Q: The starting design is a nanobody against a head-tail adaptor protein from Listeria. How does it sit on its target?

Target: MQKVNHDYFNDGVLYYGALKTVRDDNRKRSEDVFIEQGKLFYQEMSVREQDYMLVNAIGGNLTLKIKTPYRKEAQVYQKVKIGTDIYDVITIDPDRNIRLFWYLEKSGDDNE

Starting binder: EVQLVESGGGVVQPGGSLRLSCAASGFTLSKFSTYWYRQAAGIERELIARILSGGATLYVDSVKGRFTISRDNSENTMYLQMNSLRAEDTGLYYCAKDRVSGNTFTVSYIWGQGTLVTVSS

Computed backbone of the complex, before any changes:
């Protein structure tokens, strides 16, 4: 029996990576810069009741669920950047090492 | 005005414990992701623990199982419980709140002043 994989990753590109503190030599001011560690095409996923149950059990606030191709270098302590939005990774589900489901929480806005 | 104030640092022997506090004012701590970083002399700041707005925690491998991040929303204060301290844990400990600047590639943090932890025999 032939298994057919019909994953579609047509919603855009995400970047995953880390924040790094960079120091301004002249004024001793520090700044955090997103350091890209990889990129993936993604598809936005509908959020289901079981997704909320999973995320709530570990204390997260799910704002975005996405699917990407499998990458073993993707880590839960990285940041995800989509366009100008930065997300924290609540958890990653490596569905049979075929694809990754990312459970994301949008980083706060300090315009308050 | 947004402010973060760390406290609880001190001198402790290897194997000892300390609890750091990060008192927040000017914002509701539980509405943002907040972080503990540390900086040893001559080294750039490195993330050690994170707590998301919903309460999910994350630790780097070097502190996992020894450090616990928590917060008390009624006191608007975040904590870092540090157990089984080692000499390599010596450094200046900062708490931080993320701030997205609105520009495409820069995420800025609001930082506290830091609290010094010295682990020495």
């Amino acid at each position: 029996m032939q298994k057919v994989n019909h994953d579609y990753f047509n919603d855009g590109v995400l970047y995953y990576g880390a924040l790094k503190t960079v120091r301004d030599d002249n004024r001793k001011r520090s700044e955090d810069v997103f350091i890209e560690q990889g990129k993936l095409f993604y598809q936005e996923m509908s959020v289901r009741e079981q997704d909320y149950m999973l995320v709530n059990a570990i204390g997260g606030n799910l704002t975005l669920k996405i699917k990407t191709p499998y990458r073993k270098e993707a880590q839960v302590y990285q940041k995800v950047k989509i366009g100008t939005d930065i997300y924290d990774v609540i958890t990653i589900d490596p569905d049979r090492n075929i694809r990754l489901f990312w459970y994301l929480e949008k980083s706060g806005d300090d315009n308050e | 005005e947004v402010q973060l104030v760390e406290s609880g640092g001190g001198v402790v022997q290897p194997g000892g414990s300390l609890r750091l506090s990060c008192a927040a004012s000017g914002f509701t701590l539980s509405k943002f992701s907040t972080y503990w970083y540390r900086q040893a002399a001559g080294i750039e700041r490195e993330l050690i623990a994170r707590i998301l707005s919903g309460g999910a925690t994350l630790y780097v491998d070097s502190v996992k199982g020894r450090f616990t991040i928590s917060r008390d929303n009624s006191e608007n204060t975040m904590y870092l419980q540090m157990n089984s301290l080692r000499a390599e844990d010596t450094g200046l400990y900062y708490c931080a709140k993320d701030r997205v600047s609105g520009n495409t590639f820069t995420v800025s943090y609001i930082w506290g002043q830091g609290t010094l932890v010295t682990v020495s025999s």

A: Its CDR2 loop lies across target G59, V76, Y77, D88, I90 and E105, CDR1 reaches target K79, D88 and G108, and CDR3 runs along target L19, D32, F34 and I86. All structures and outcomes here come from computation, not measurement. Numbering is sequential along each chain, with no antibody scheme. Each round mutates the template, meaning the best design so far.

Q: The first round is L52->R in CDR2, where leucine rests against target D88, I90 and E105. What does that do to affinity?

A: Reduces it, by prediction, so the template stands. The variant has no reliable pose. Arginine might seem suited to two acidic neighbours, but it probably cannot replace leucine's compact, nonpolar fit against target I90.

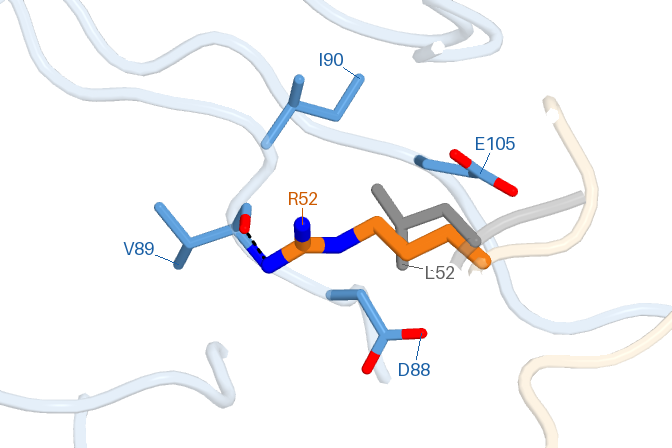
L52->R beside target D88, V89, I90 and E105, with the old side chain gray, the new one orange and target residues blue. These views use one predicted model apiece and draw its polar contacts as dashes; some don't hold up in repeat predictions, and the text doesn't count them.

Q: Binder A56, also in CDR2, touches target G59 and shares a backbone hydrogen bond with it. If A56->T were the only difference from the template, would binding remain the same?

A: No, it is predicted to decrease. Threonine's placement is uncertain, but a branched side chain may be too bulky where two backbones approach so closely.

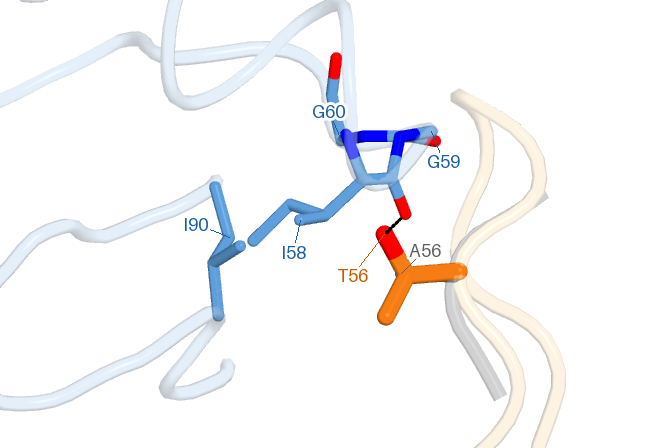
A56->T with target I58, G59, G60 and I90.

Q: In CDR3, V107 lies against target L19 and I86 and pairs its backbone with that of target D32. Is binding impaired by V107->K?

A: Yes, the prediction is that it is impaired. No dependable structure emerges, though putting a charge against two hydrophobic side chains is a likely cost.

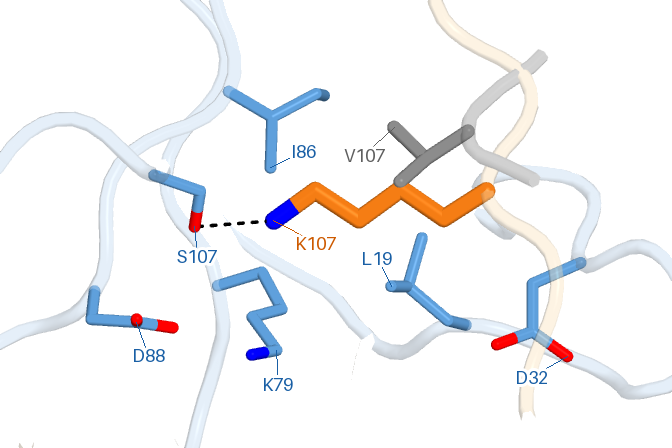
V107->K among target L19, D32, K79 and I86.

Q: Back at binder L52, against target D88, I90 and E105, what does L52->K do to affinity?

A: It lowers predicted affinity, again without a trustworthy pose. Both long, positive replacements fare worse, suggesting that nonpolar packing matters more here than matching the nearby charges.

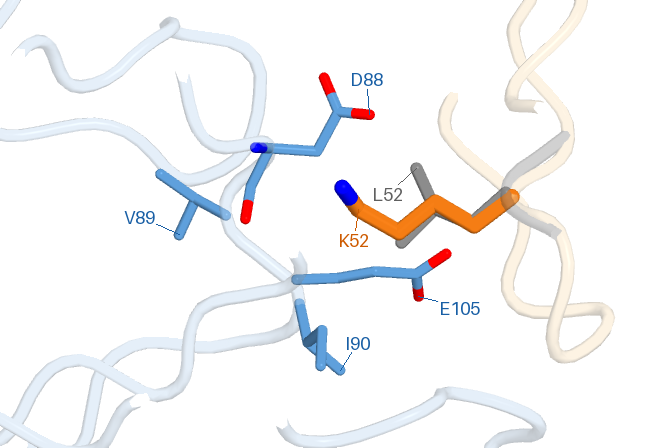
L52->K, laid onto the earlier design's pose, near target D88, I90 and E105.

Q: F32 in CDR1 leans on target G108. With F32->K as the only change, would binding stay the same?

A: Yes, about the same in the model, so the mutation is not kept. Lysine hydrogen-bonds to the backbone of target D109 and touches target D110. Elsewhere, binder R50 gains a bond to target V76's backbone, while binder V107 loses its bond to target D32. These exchanges may cancel out.

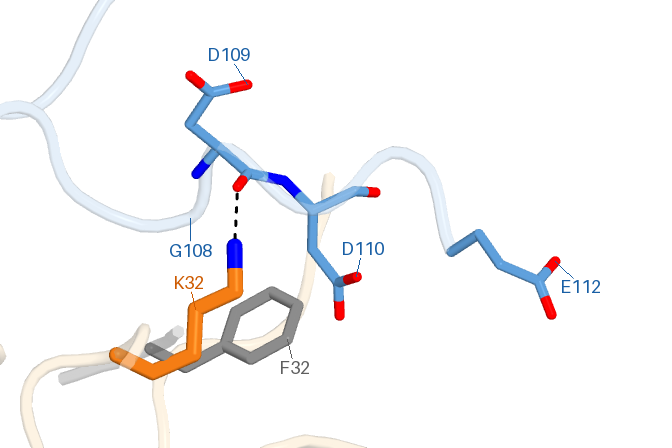
F32->K beside target G108, D109, D110 and E112.

Q: Is binding impaired by F32->H, which puts a different ring in place of the one on target G108?

A: No, predicted binding is roughly preserved. Histidine still covers target G108, which may be enough. Binder S53 loses its backbone bond to target E105 and binder T106 leaves target E31, with little apparent cost.

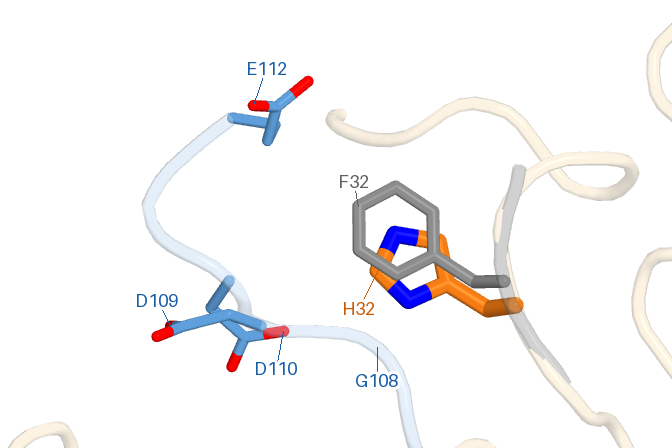
F32->H with target G108, D109, D110 and E112.

Q: R50 in CDR2 forms a salt bridge with target D88 and a hydrogen bond to target V89's backbone. What does R50->Y do to affinity?

A: Reduces it, as computed. The new contacts cannot be assigned with confidence, but neutral tyrosine cannot form a salt bridge and offers fewer hydrogen-bond donors, which probably matters here.

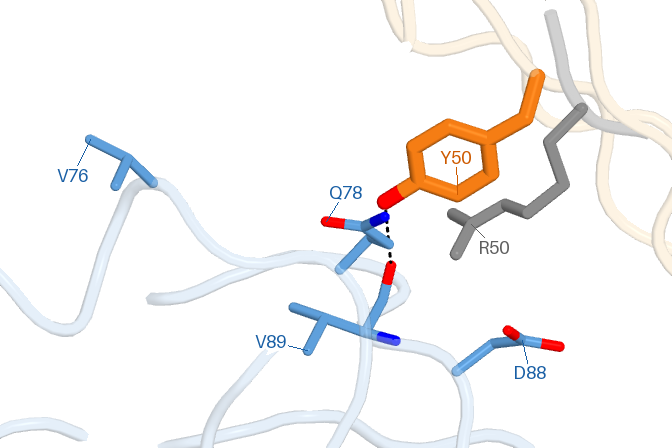
R50->Y near target V76, Q78, D88 and V89.

Q: S33 in CDR1 also hydrogen-bonds to target D88. If S33->R were the sole difference, would binding hold steady?

A: No, it is expected to fall. The pose is unresolved. Arginine's charge suits aspartate, so the plausible trouble is fitting such a long side chain into serine's space.

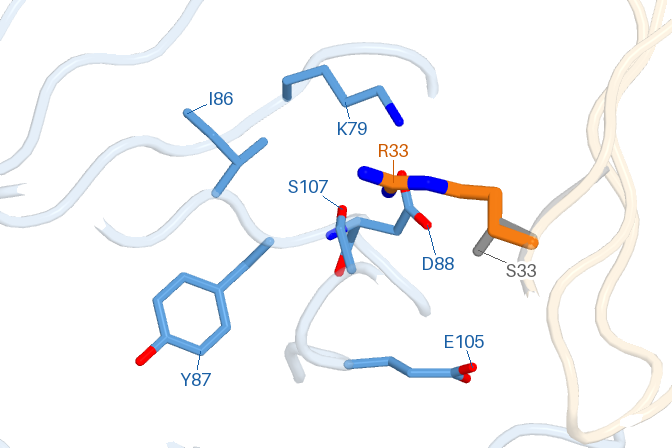
S33->R, laid onto the earlier design's pose, among target K79, I86, D88, E105 and S107.

Q: F105 in CDR3 contacts target K81 and makes a backbone bond with target F34. Is binding impaired by F105->W?

A: No, it is about preserved in the prediction. Tryptophan only grazes target D32, V33, F34 and K81, and binder Y35 stops packing against target K79. The larger ring seems to find nothing useful to fill.

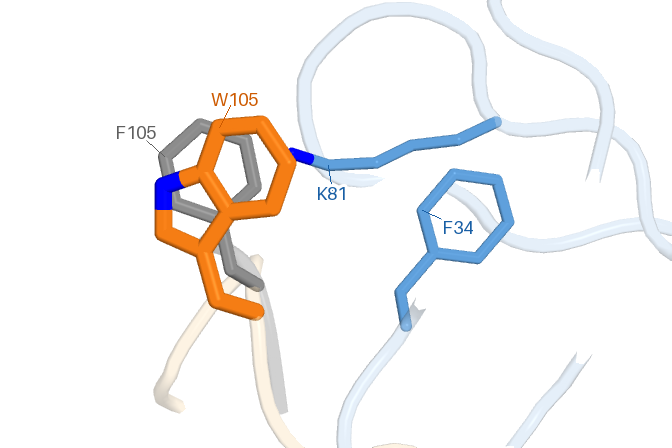
F105->W beside target F34 and K81.

Q: Y35 in CDR1 both lies against target K79 and hydrogen-bonds to it. What does Y35->W do to affinity?

A: Leaves it about level, by prediction. Tryptophan keeps the packing without the hydrogen bond, suggesting that bond is dispensable. Binder S53's backbone bond to target E105 and binder T106's contact with target E31 also disappear.

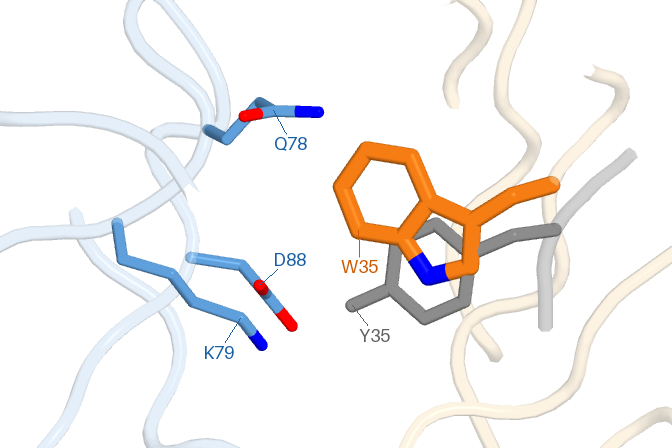
Y35->W with target Q78, K79 and D88.

Q: R99 in CDR3 touches target D110 and forms a salt bridge with it, but sits near the like charge of target R29. With R99->S alone, would binding remain the same?

A: Yes, computed binding stays about the same. There is no reliable pose to explain it, though losing an attraction and a repulsion together could balance out.

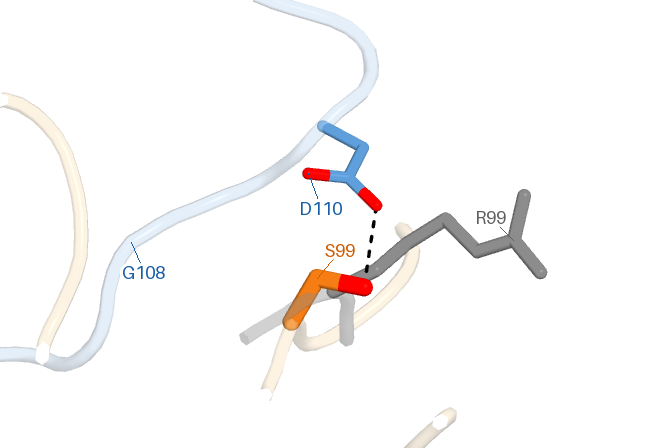
R99->S near target G108 and D110.

Q: Returning to binder F32 and its contact with target G108, is binding impaired by F32->R?

A: No, it is predicted to be largely preserved. Where arginine settles is unclear, but the result fits a position that tolerates positive charge without profiting from it.

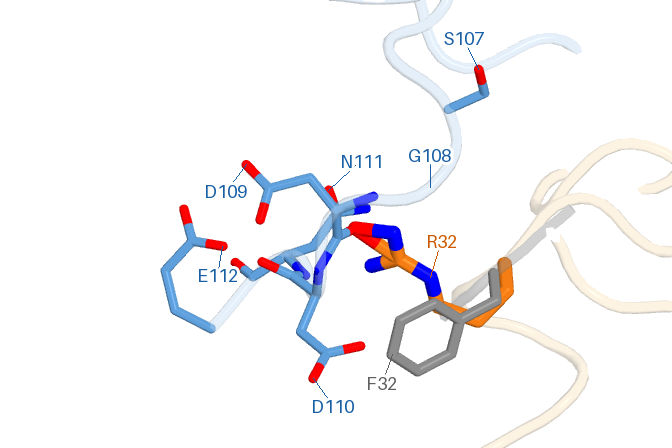
F32->R alongside target S107 through E112.

Q: And what does F32->Y, adding a hydroxyl to that ring on target G108, do to affinity?

A: Leaves modelled affinity much as it is, so the starting design is still the template. Tyrosine keeps the contact and bonds to target D109's backbone, while binder Y35 loses its packing with target K79. An extra hydrogen bond need not pay, perhaps because water serves that backbone equally well.

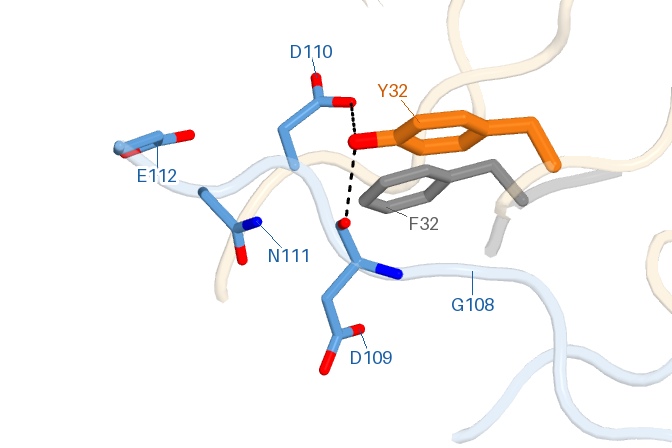
F32->Y alongside target G108 through E112.

Q: Binder F105 has its contact with target K81 and its backbone bond to target F34. If F105->G were the only difference, would binding remain the same?

A: No, it is predicted to increase, and this becomes the template. Glycine only brushes target K81, T84 and I86. Binder R50 gains a bond to target V76's backbone, but binder Y35 and T106 lose their packing, and binder V107 its backbone bond to target D32. These contacts do not explain the gain; glycine's flexibility may let the loop settle more comfortably.

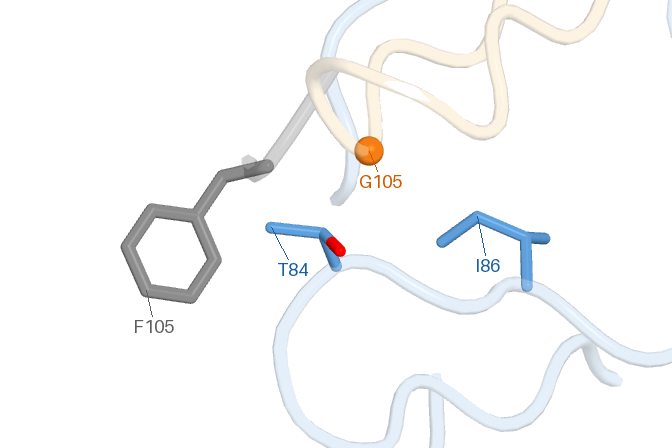
F105->G near target T84 and I86, with the old binder laid onto the new pose.

Q: In this template, binder V107 still rests on target L19 and I86. Is binding impaired by V107->M?

A: Not at all; predicted binding is enhanced, and the mutation joins the template. Methionine keeps both contacts and also reaches target F34 and K79. Lysine is similarly long yet fares worse in the earlier round, so the patch appears to reward reach from a nonpolar side chain.

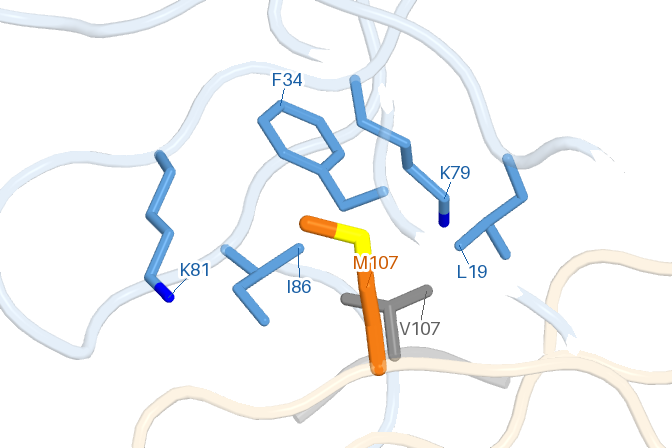
V107->M among target L19, F34, K79, K81 and I86.

Q: G102 in CDR3 hydrogen-bonds through its backbone to target T84 and D109. What does G102->Q do to affinity?

A: Raises it greatly, in the prediction, and it is carried forward. Glutamine retains those bonds, adds others to the backbones of target I86 and S107, and lies against target I86, K106 and D109. Binder M107 also gains contact with target K81. The amide, able to both donate and accept hydrogen bonds, probably fills a vacant site between two stretches of target backbone.

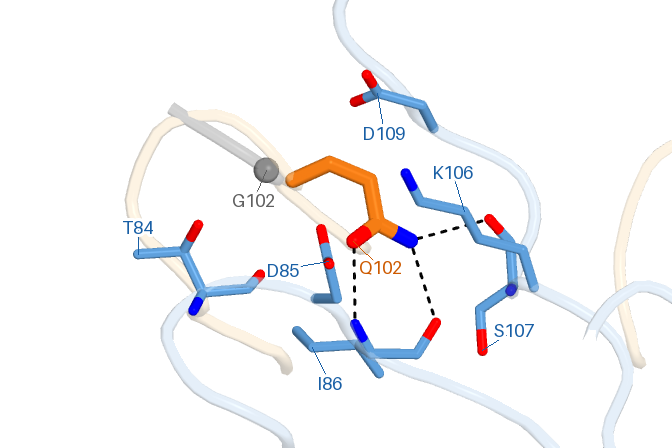
G102->Q with target T84, I86, K106, S107 and D109.

Q: G54 in CDR2 only skims target G59, N61 and E105. With G54->R as the single change, would binding stay the same?

A: No, it is expected to decrease, so glycine stays. Arginine rests against target N61, which does not account for the loss. The turn may need glycine's backbone freedom.

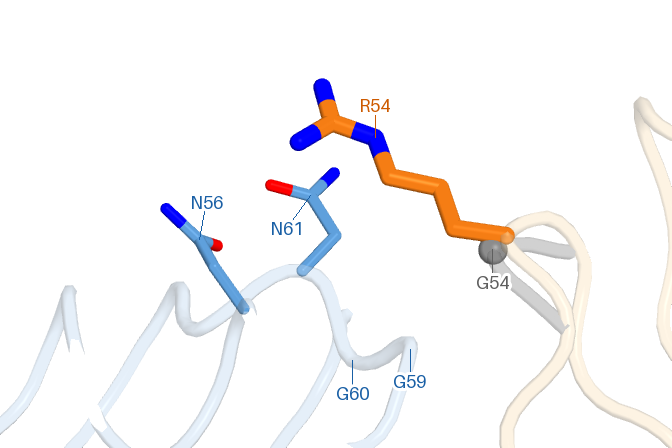
G54->R beside target N56, G59, G60 and N61.

Q: Y109 in CDR3 contacts target L19 and D32, and its backbone bonds to that aspartate. Is binding impaired by Y109->P?

A: Yes, severely in the prediction, and the template keeps tyrosine. Proline touches target L19 and V33 but gives up target D32, as does binder W111. Binder M107 loses target K81, while binder Y37 gains a bond to target L19's backbone. Proline has no backbone NH and restricts the chain, so it likely disrupts this whole stretch.

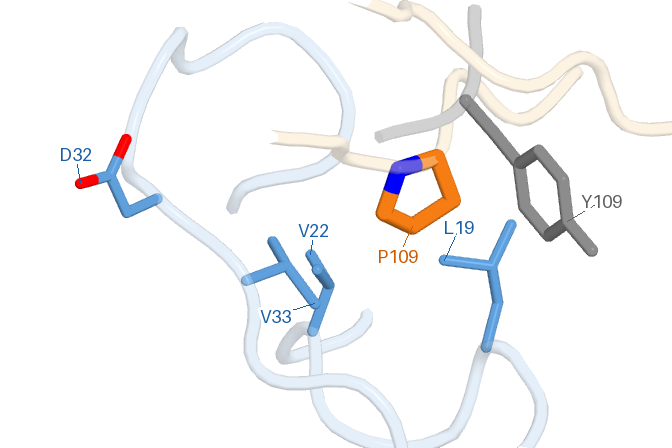
Y109->P near target L19, V22, D32 and V33.

Q: Binder S33 still hydrogen-bonds to target D88. What does S33->H do to affinity?

A: Reduces it sharply, as computed. Histidine presses against target D88, E105 and S107 and bonds to target E105's backbone, but serine's bond is gone. Binder Y35 gains a bond to target D88, and binder Y109 loses its packing with target D32. As with arginine, the likely problem is bulk, despite the added contacts.

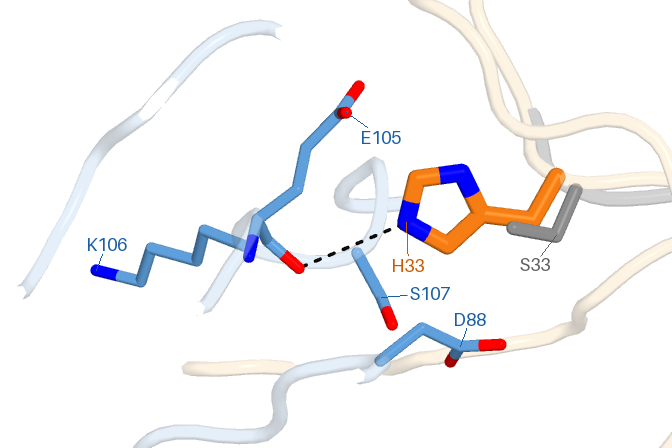
S33->H among target D88, E105, K106 and S107.

Q: Which design comes out best overall?

A: The one carrying F105->G/V107->M/G102->Q, all in CDR3. Its predicted binding is far better than the starting design's, and its interface is modelled with confidence.

Final binder: EVQLVESGGGVVQPGGSLRLSCAASGFTLSKFSTYWYRQAAGIERELIARILSGGATLYVDSVKGRFTISRDNSENTMYLQMNSLRAEDTGLYYCAKDRVSQNTGTMSYIWGQGTLVTVSS

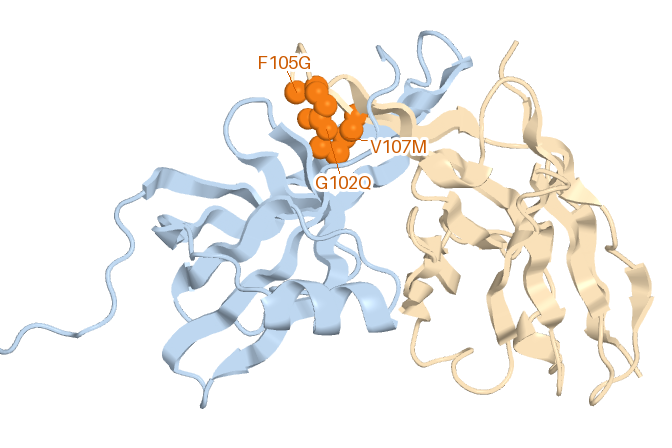
The whole final complex, with the target pale blue, the binder pale orange and the side chains that differ from the start as orange spheres.

Q: What does this target want from a binder, then?

A: The predictions favor a CDR3 that meets target I86 with two kinds of chemistry: an amide at binder 102 to bond with target backbone, and a long nonpolar side chain at binder 107 that also covers target L19 and F34. They prefer glycine at binder 105 to a large ring, and retain binder Y109 with its backbone bond to target D32.

Around target D88, they favor a small hydrogen-bonding serine at binder 33, leucine at 52 against target I90, and arginine at 50, which in the final design bonds to the backbones of target V76 and V89. Binder 54 and 56 do better staying small beside target G59. Binder 32 accepts rings and positive side chains alike, and 35 and 99 each tolerate the one replacement tried.

On the binder, the predictions argue against positive charge at 52 or 107, tyrosine at 50, extra bulk at 33, 54 or 56, and proline at 109. Although the site is rich in acidic residues, no added lysine or arginine improves predicted binding.